Fitting a nanobody to a mixed greasy and acidic surface

The site on this Oxalobacteraceae response regulator posed a chemical problem: its helices and loops placed hydrophobic side chains right beside carboxylates. Covering the former sheds water favorably, whereas burying the latter without a polar partner is costly.

The target sequence: MTKTSFQVLVVEDNSDFLQILCEMLETLGHRPHGVSNAEDAVALLGTQPFDVLIADVQLPGMSGIDLAKIVARKAPEVRIVFSSGFGYLLTDKLDFDFVVLHKPYFLNQLKHAVEHYDSERRIVRQQ

The starting nanobody: QVQLVESGGGLVQPGGSLRLSCAASGFTFSLYPMGWYRQAPGKQRELVARFFTGGTTKYADSVKGRFTISGDNAKNTVYLQMNSLKPEDTAVYYCNAFLMSSGPGFSVYKYWGQGTQVTVSS

Structure prediction before any mutation:
């Protein structure tokens, strides 16, 4: 069964990017729940189920990778999308499925990551 | 430097039309999400319409079917065509852009114009 509206937990410490990212998710027909740190994300996970986690890799405090490990263990059905700025995500050290979006990204890349969730790891390099 | 300059506001009767313009300078508007927000007295600023890269649009439910956002690349300008105006559309309308950097130190820069008043009253 294909869901048409996902509950999306979004963790991004840049408030302006969080705002436009949530607008993009709403435009795609999804329901974003935005928080600025991983600790608040963990709290929300305890109050409701989510279909997708979009987590900034580089967060103050608990990292997006650490958050994803918690989610993968406790709610393995959740789709994991890393939101990565500059540098490398060491994907071959993780034992769960995920997708990487490289910042900046816009509506079509976000749509593909969330809705298709091609868990074959694709690192989108900008030319 | 980045600037957003709105124009086209004014006083109009219910059922009337206005076209707002947002002239962008210092960047190419079509590379970034452009939008219109509005703020009525005593209320929070709310999204009216968003024009995403690639041409996809989003509208607030209260304006769907009445308002149309569009762009003119040659003039580096975004428009908001407002038809069938209602008193509840009375607000200051703001043009907005989210500029995003790439590479080291990813940043998002949110820019606003100064606003243009729209008043719908008989």
């Amino acid at each position: 069964m294909t869901k048409t509206s996902f509950q999306v937990l979004v963790v991004e410490d840049n408030s302006d990017f969080l705002q436009i990212l949530c607008e993009m998710l709403e435009t795609l027909g999804h329901r974003p729940h935005g928080v600025s740190n991983a600790e608040d994300a963990v709290a929300l996970l305890g109050t409701q189920p989510f279909d997708v986690l979009i987590a900034d890799v580089q967060l103050p405090g608990m990292s997006g990778i650490d958050l994803a490990k918690i989610v993968a263990r406790k709610a393995p059905e959740v789709r994991i999308v890393f939101s990565s700025g500059f540098g490398y995500l060491l994907t071959d050290k993780l034992d769960f499925d995920f997708v990487v979006l490289h910042k900046p990204y816009f509506l079509n890349q976000l749509k593909h990551a969330v809705e298709h969730y091609d868990s074959e790891r694709r690192i989108v390099r900008q030319q | 430097q980045v600037q957003l300059v709105e124009s086209g506001g004014g006083l109009v009767q219910p059922g009337g039309s206005l076209r707002l313009s947002c002239a962008a300078s210092g960047f190419t508007f079509s590379l970034y999400p452009m939008g219109w927000y509005r703020q009525a007295p005593g209320k929070q600023r709310e999204l009216v319409a968003r024009f995403f890269t690639g041409g996809t649009t989003k509208y607030a439910d209260s304006v769907k079917g009445r308002f149309t956002i569009s762009g003119d690349n040659a003039k580096n300008t975004v428009y908001l065509q407002m038809n069938s105006l209602k008193p509840e559309d009375t607000a200051v309308y703001y043009c907005n852009a989210f500029l995003m950097s790439s590479g080291p130190g990813f940043s998002v820069y949110k820019y606003w114009g100064q606003g243009t008043q729209v008043t719908v009253s008989s």

All structures and changes in binding described here were predicted, and none was measured. Numbering runs sequentially along each chain, without an antibody scheme. Edits always refer to the binder, and each step was made on the best design so far.

The K58V+M100Q+G103S change seemed to do little to predicted binding, and the starting design stayed. In CDR2, Val58 kept touching target Thr27 but gave up lysine's salt bridge to Glu26. In CDR3, Gln100 lost methionine's contacts with target Phe17 and Ile20 while gaining a hydrogen bond to the Tyr105 backbone, and Ser103 made no lasting contact. The new bond may have offset the losses.

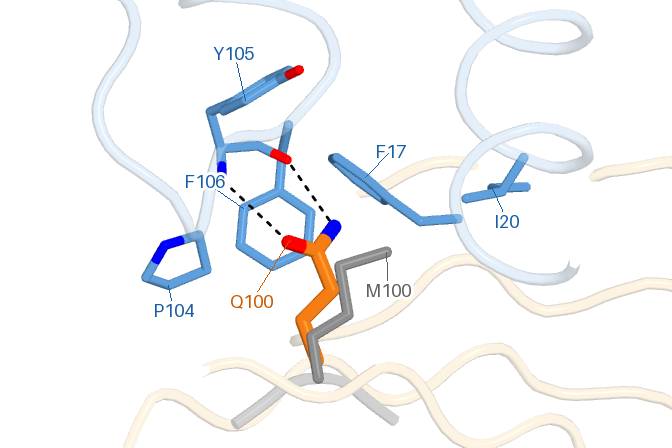
M100Q near target Phe17, Ile20, Pro104, Tyr105 and Phe106, with the old side chain gray, the new one orange and target residues blue. Only one of the repeated predictions is pictured each time, with dashes for its possible hydrogen bonds; the discussion ignores those that don't recur across predictions.

Given G103T+F106I+V108R in CDR3, the binder was expected to bind far worse, and the edits were dropped. No reliable pose emerged. Binder Phe106 had rested on target Phe17, Lys103 and Pro104, Val108 on Asp16 and Phe17, and Gly103 had grazed Phe86. Removing a ring while adding a bulky charge may have disrupted the loop's fit.

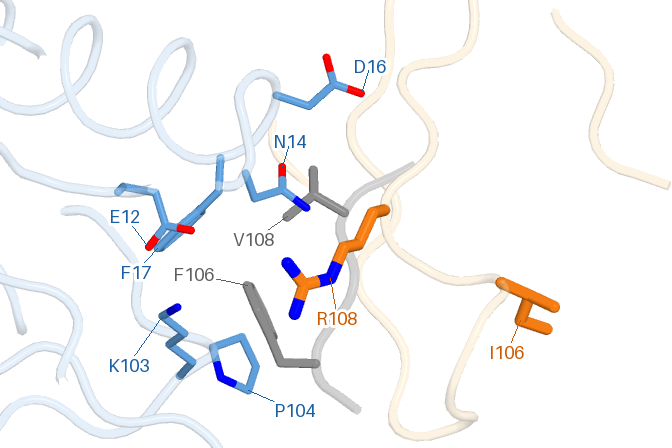
V108R and F106I laid onto the earlier pose, near target Asn14, Asp16, Phe17, Lys103 and Pro104.

The CDR2 variant F52L+T56I was judged worse in modelled binding and was set aside. Binder Phe52 had spanned target Glu23, Met24 and Thr27, but leucine reached only Met24. Ile56 met target Leu107 as threonine had, and framework Tyr37 lost its hydrogen bond to Glu23. A broad ring probably covered this helix better.

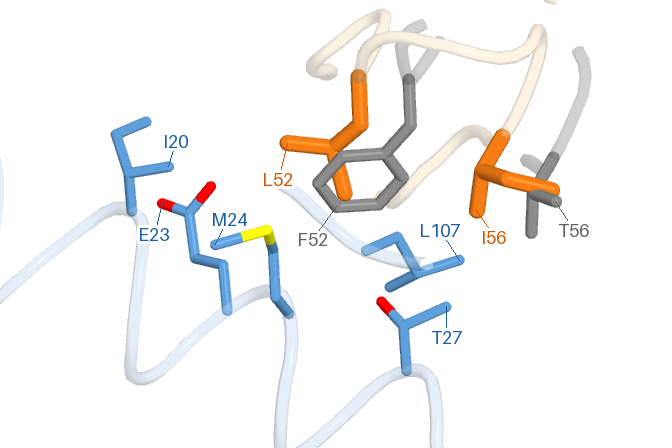
F52L and T56I near target Ile20, Glu23, Met24, Thr27 and Leu107.

With R50H+F98N+S101L, predicted binding suffered badly, leaving no credible pose and nothing to keep. In CDR2, Arg50 had paired with target Glu23 and leaned on Ile20. In CDR3, Phe98 had covered Asp16, Gln19 and Ile20, while Ser101 only brushed target Pro104. Histidine is shorter than arginine and mostly neutral, and asparagine is small and polar, so a charge pair and a hydrophobic contact were plausibly lost together.

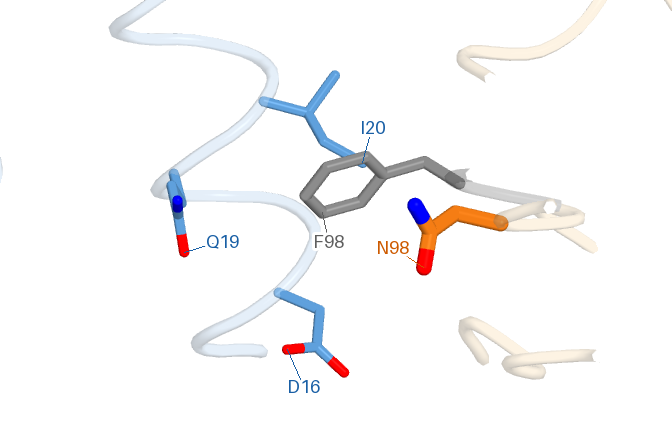
F98N near target Asp16, Gln19 and Ile20.

The L31N change in CDR1 seemed to help predicted binding and gave a new best design so far. Leucine and asparagine both merely skimmed target Phe106. Elsewhere, binder Val108 gained contact with Asn14 and Lys58 left Thr27. These shifts did not clearly explain the gain, though a polar residue may suit such a peripheral position.

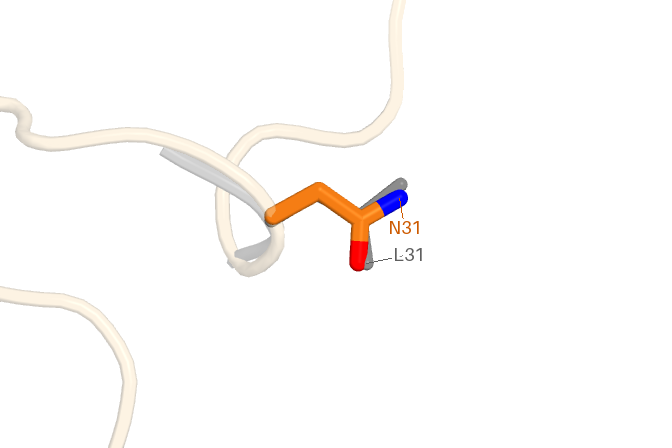
L31N, with no target residue close enough to be drawn.

Given S102Y+F106L+K110M in CDR3, the binder was expected to bind much worse, so the L31N design stood. Tyr102 touched target Pro104 just as serine had. Leu106 kept only target Lys103, where the ring had also met Phe17, Gly85 and Pro104. Met110 lay against Asp16, Gln19 and Ile20 but lacked lysine's salt bridge to Asp16 and hydrogen bond to Gln19. Its greasy contact apparently could not repay the combined losses.

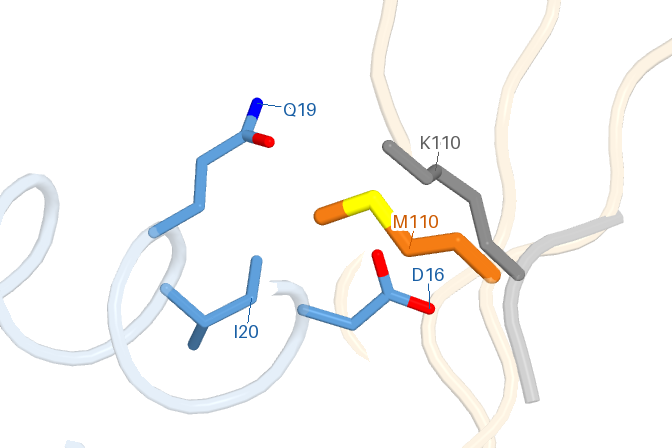
K110M near target Asp16, Gln19 and Ile20.

The R50P+P104S+K110R variant was judged a weaker binder in the model and was discarded. Arg110 preserved lysine's bonds to target Asp16 and Gln19, and Ser104 in CDR3 lost only a faint touch on Phe86. Pro50 could not form the salt bridge to Glu23, and binder Lys58 lost its own to Glu26. Leaving those acids unpaired was a likely cost, as was proline's constraint on the backbone.

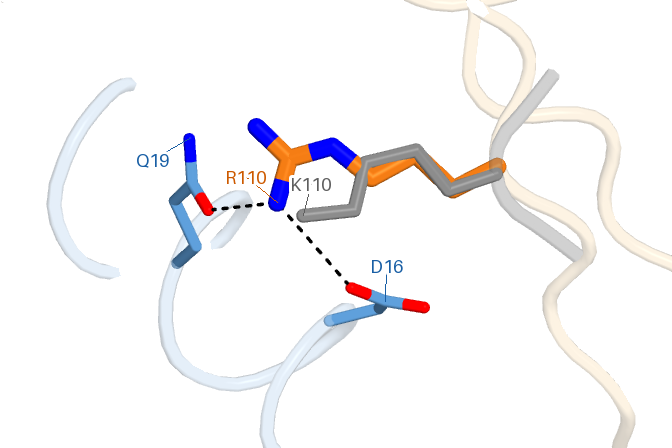
K110R near target Asp16 and Gln19.

With T57I+F106A, computed binding fell sharply, and neither edit was kept. No dependable pose was found. Thr57 in CDR2 had hardly reached target Thr27, whereas alanine removed the binder ring that met Phe17, Gly85, Lys103 and Pro104. The missing ring was the likelier cause, though it was not tested alone.

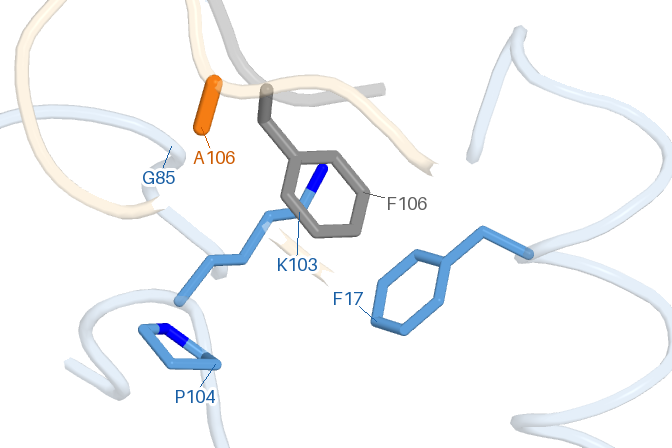
F106A near target Phe17, Gly85, Lys103 and Pro104.

The P33A+T56S change seemed to hurt predicted binding and was dropped. In CDR1, Ala33 retained target Ile20 but lost proline's contact with target Phe106. Ser56, lacking threonine's methyl group, scarcely reached Leu107, and binder Thr53 also left target Phe106. Together the smaller side chains probably left this hydrophobic patch less covered.

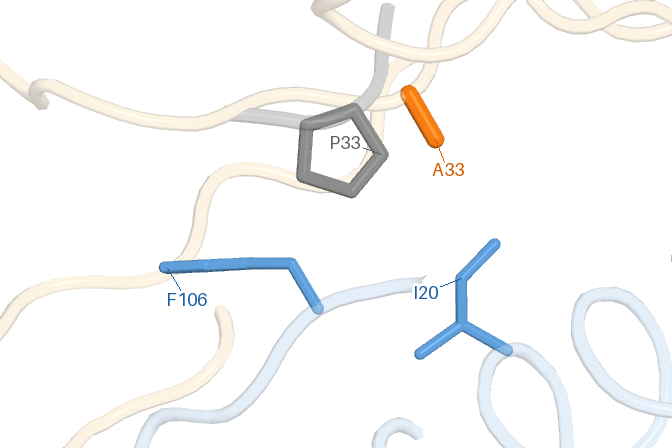
P33A near target Ile20 and Phe106.

Given P33H+M100F+S102K, the binder was expected to bind about as well as before, and the L31N design remained. His33 and Phe100 each kept the old contacts and added target Met24. Lys102 lost serine's touch on target Pro104, and binder Thr53 left target Phe106. Larger rings evidently fitted, without a net benefit in this combination.

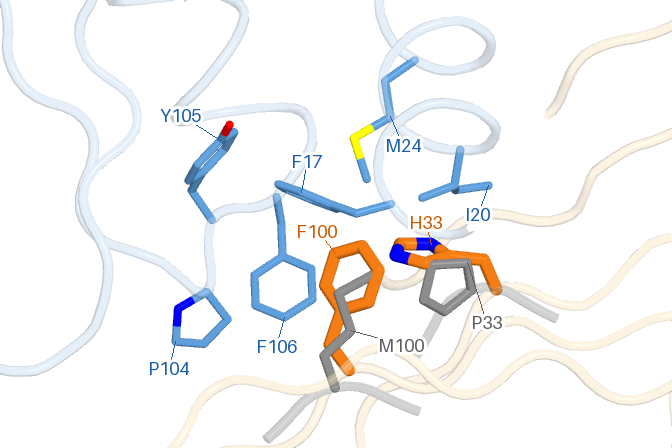
M100F and P33H near target Phe17, Ile20, Met24, Pro104, Tyr105 and Phe106.

The CDR1 variant Y32L was judged worse in predicted binding and was not kept. Neither tyrosine nor leucine held a steady contact with the target, yet binder Pro33 and Thr53 both lost target Phe106, and Val108 lost Asn14. The effect was presumably indirect, perhaps through the shape of the loop.

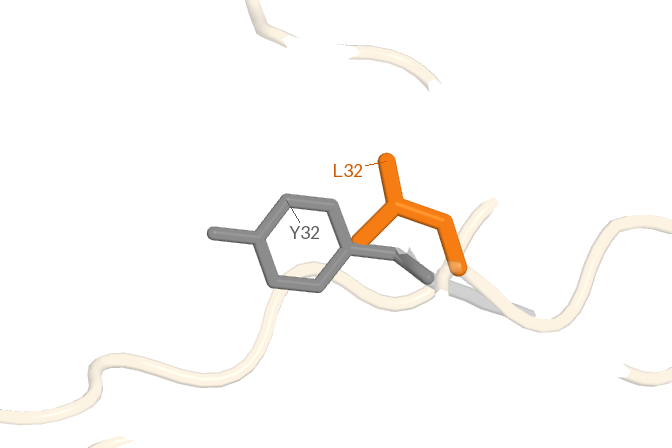
Y32L, with no target residue close enough to be drawn.

With N31S+F98M, modelled binding improved, and both edits were carried forward. Ser31 skimmed target Phe106 as asparagine had. Met98 kept Ile20 but lost the ring's contact with Asp16, while binder Phe52 gained Leu107 and Lys58 gained Glu23. The binder may have settled differently, but neither edit could be credited alone.

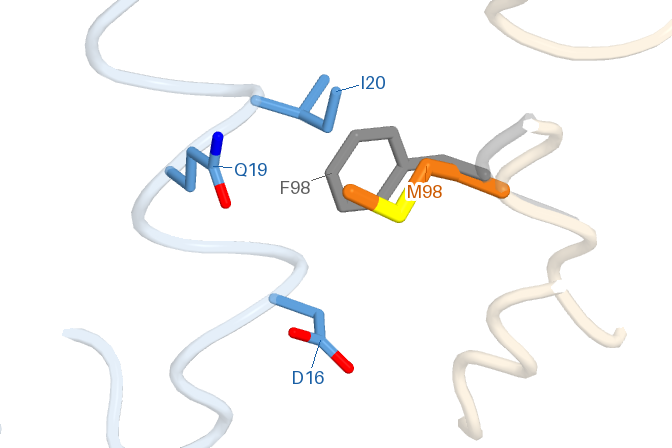
F98M near target Asp16, Gln19 and Ile20.

The Y32L+P33A+M98F change seemed to help predicted binding and became the best design so far. Leu32 now nestled against target Phe17, Met24 and Phe106, where tyrosine had made no steady contact. Ala33 kept only Ile20, and the restored Phe98 covered Asp16 and Gln19 as well as Ile20. Binder Lys110 gained a backbone hydrogen bond to Asp16, while Met100 left Phe17 and Tyr37 lost its bond to Gln19. Y32L and P33A had each appeared in a weaker variant earlier. Removing proline may have freed leucine to reach the hydrophobic patch, although positions 31 and 98 could also have mattered.

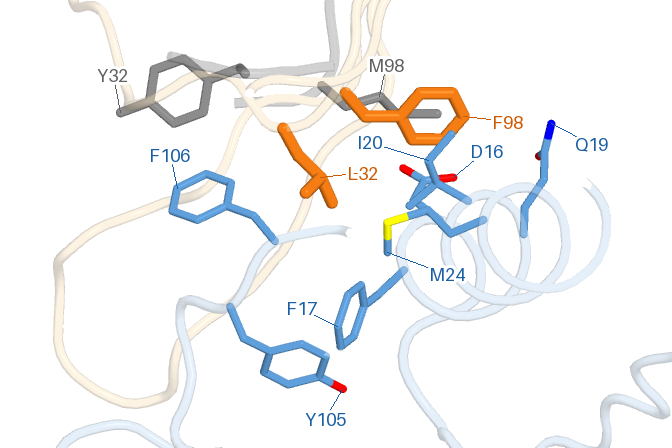
M98F and Y32L near target Asp16, Phe17, Gln19, Ile20, Met24 and Phe106.

Given F98Y+F106R+Y109H in CDR3, the binder was expected to bind no differently, and the edits were not adopted. Tyr98 kept target Asp16 and Ile20 and hydrogen bonded to Gln19. Arg106 held target Pro104 and exchanged Lys103 for Phe86, while His109, like tyrosine, only grazed Asp16. Binder Leu32 lost Met24. Arginine's long, flat-ended side chain may have substituted for the ring better than the smaller aliphatic ones had, though the surrounding design had changed too.

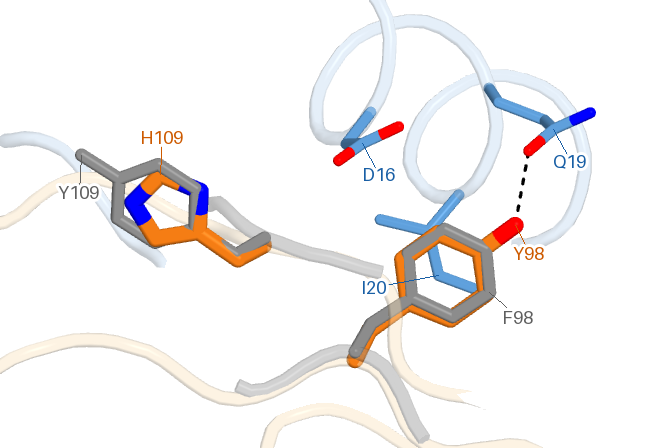
F98Y and Y109H near target Asp16, Gln19 and Ile20.

The L32Y+R50Y+F52T variant was judged far worse in predicted binding and was discarded. It yielded no trustworthy pose. The edits removed binder Leu32 from the hydrophobic patch, the Arg50 charge that paired with target Glu23, and the Phe52 ring spanning Ile20, Glu23, Met24, Thr27 and Leu107. Any of these losses could have contributed.

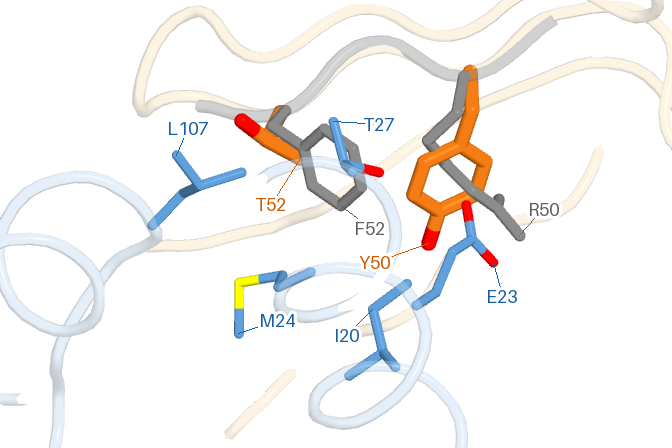
F52T and R50Y laid onto the earlier pose, near target Ile20, Glu23, Met24, Thr27 and Leu107.

The best design overall came from the Y32L+P33A+M98F step and differed from the start by L31S+Y32L+P33A, all in CDR1. It was predicted to bind far better than the start, with a confidently modelled interface.

Its sequence: QVQLVESGGGLVQPGGSLRLSCAASGFTFSSLAMGWYRQAPGKQRELVARFFTGGTTKYADSVKGRFTISGDNAKNTVYLQMNSLKPEDTAVYYCNAFLMSSGPGFSVYKYWGQGTQVTVSS

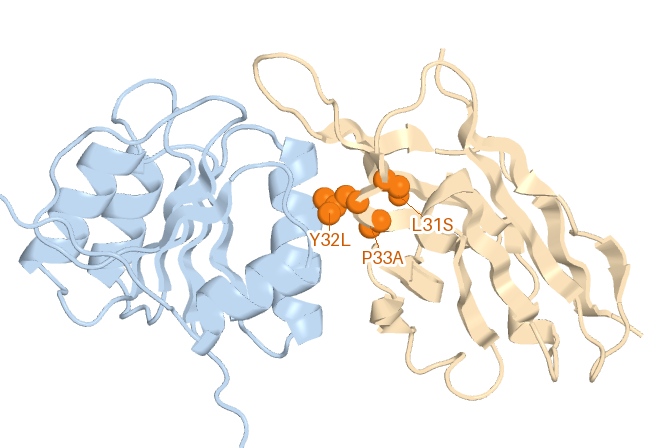
The whole final complex, with the target pale blue, the binder pale orange and side chains that differ from the start as orange spheres.

The predictions favored hydrophobic cover over target Phe17, Ile20, Met24, Phe106 and Leu107, with charged partners for the nearby acids. On the binder, that meant Leu32 together with Ala33, an aromatic ring at 52, a sizeable residue such as phenylalanine, methionine or tyrosine at 98, and a small polar one at 31. Met100 and a large side chain at 106 covered the loop around target Pro104. Arg50 paired with target Glu23, and Lys110 engaged Asp16 and Gln19, while the Lys58 bridge to Glu26 looked more dispensable.

The predictions disfavored variants that shrank binder position 52, put a smaller aliphatic residue at 106, removed the positive charge at 50 or 110, or placed Leu32 beside Pro33. Most of this evidence came from combined edits, so it supported these patterns more firmly than any single substitution.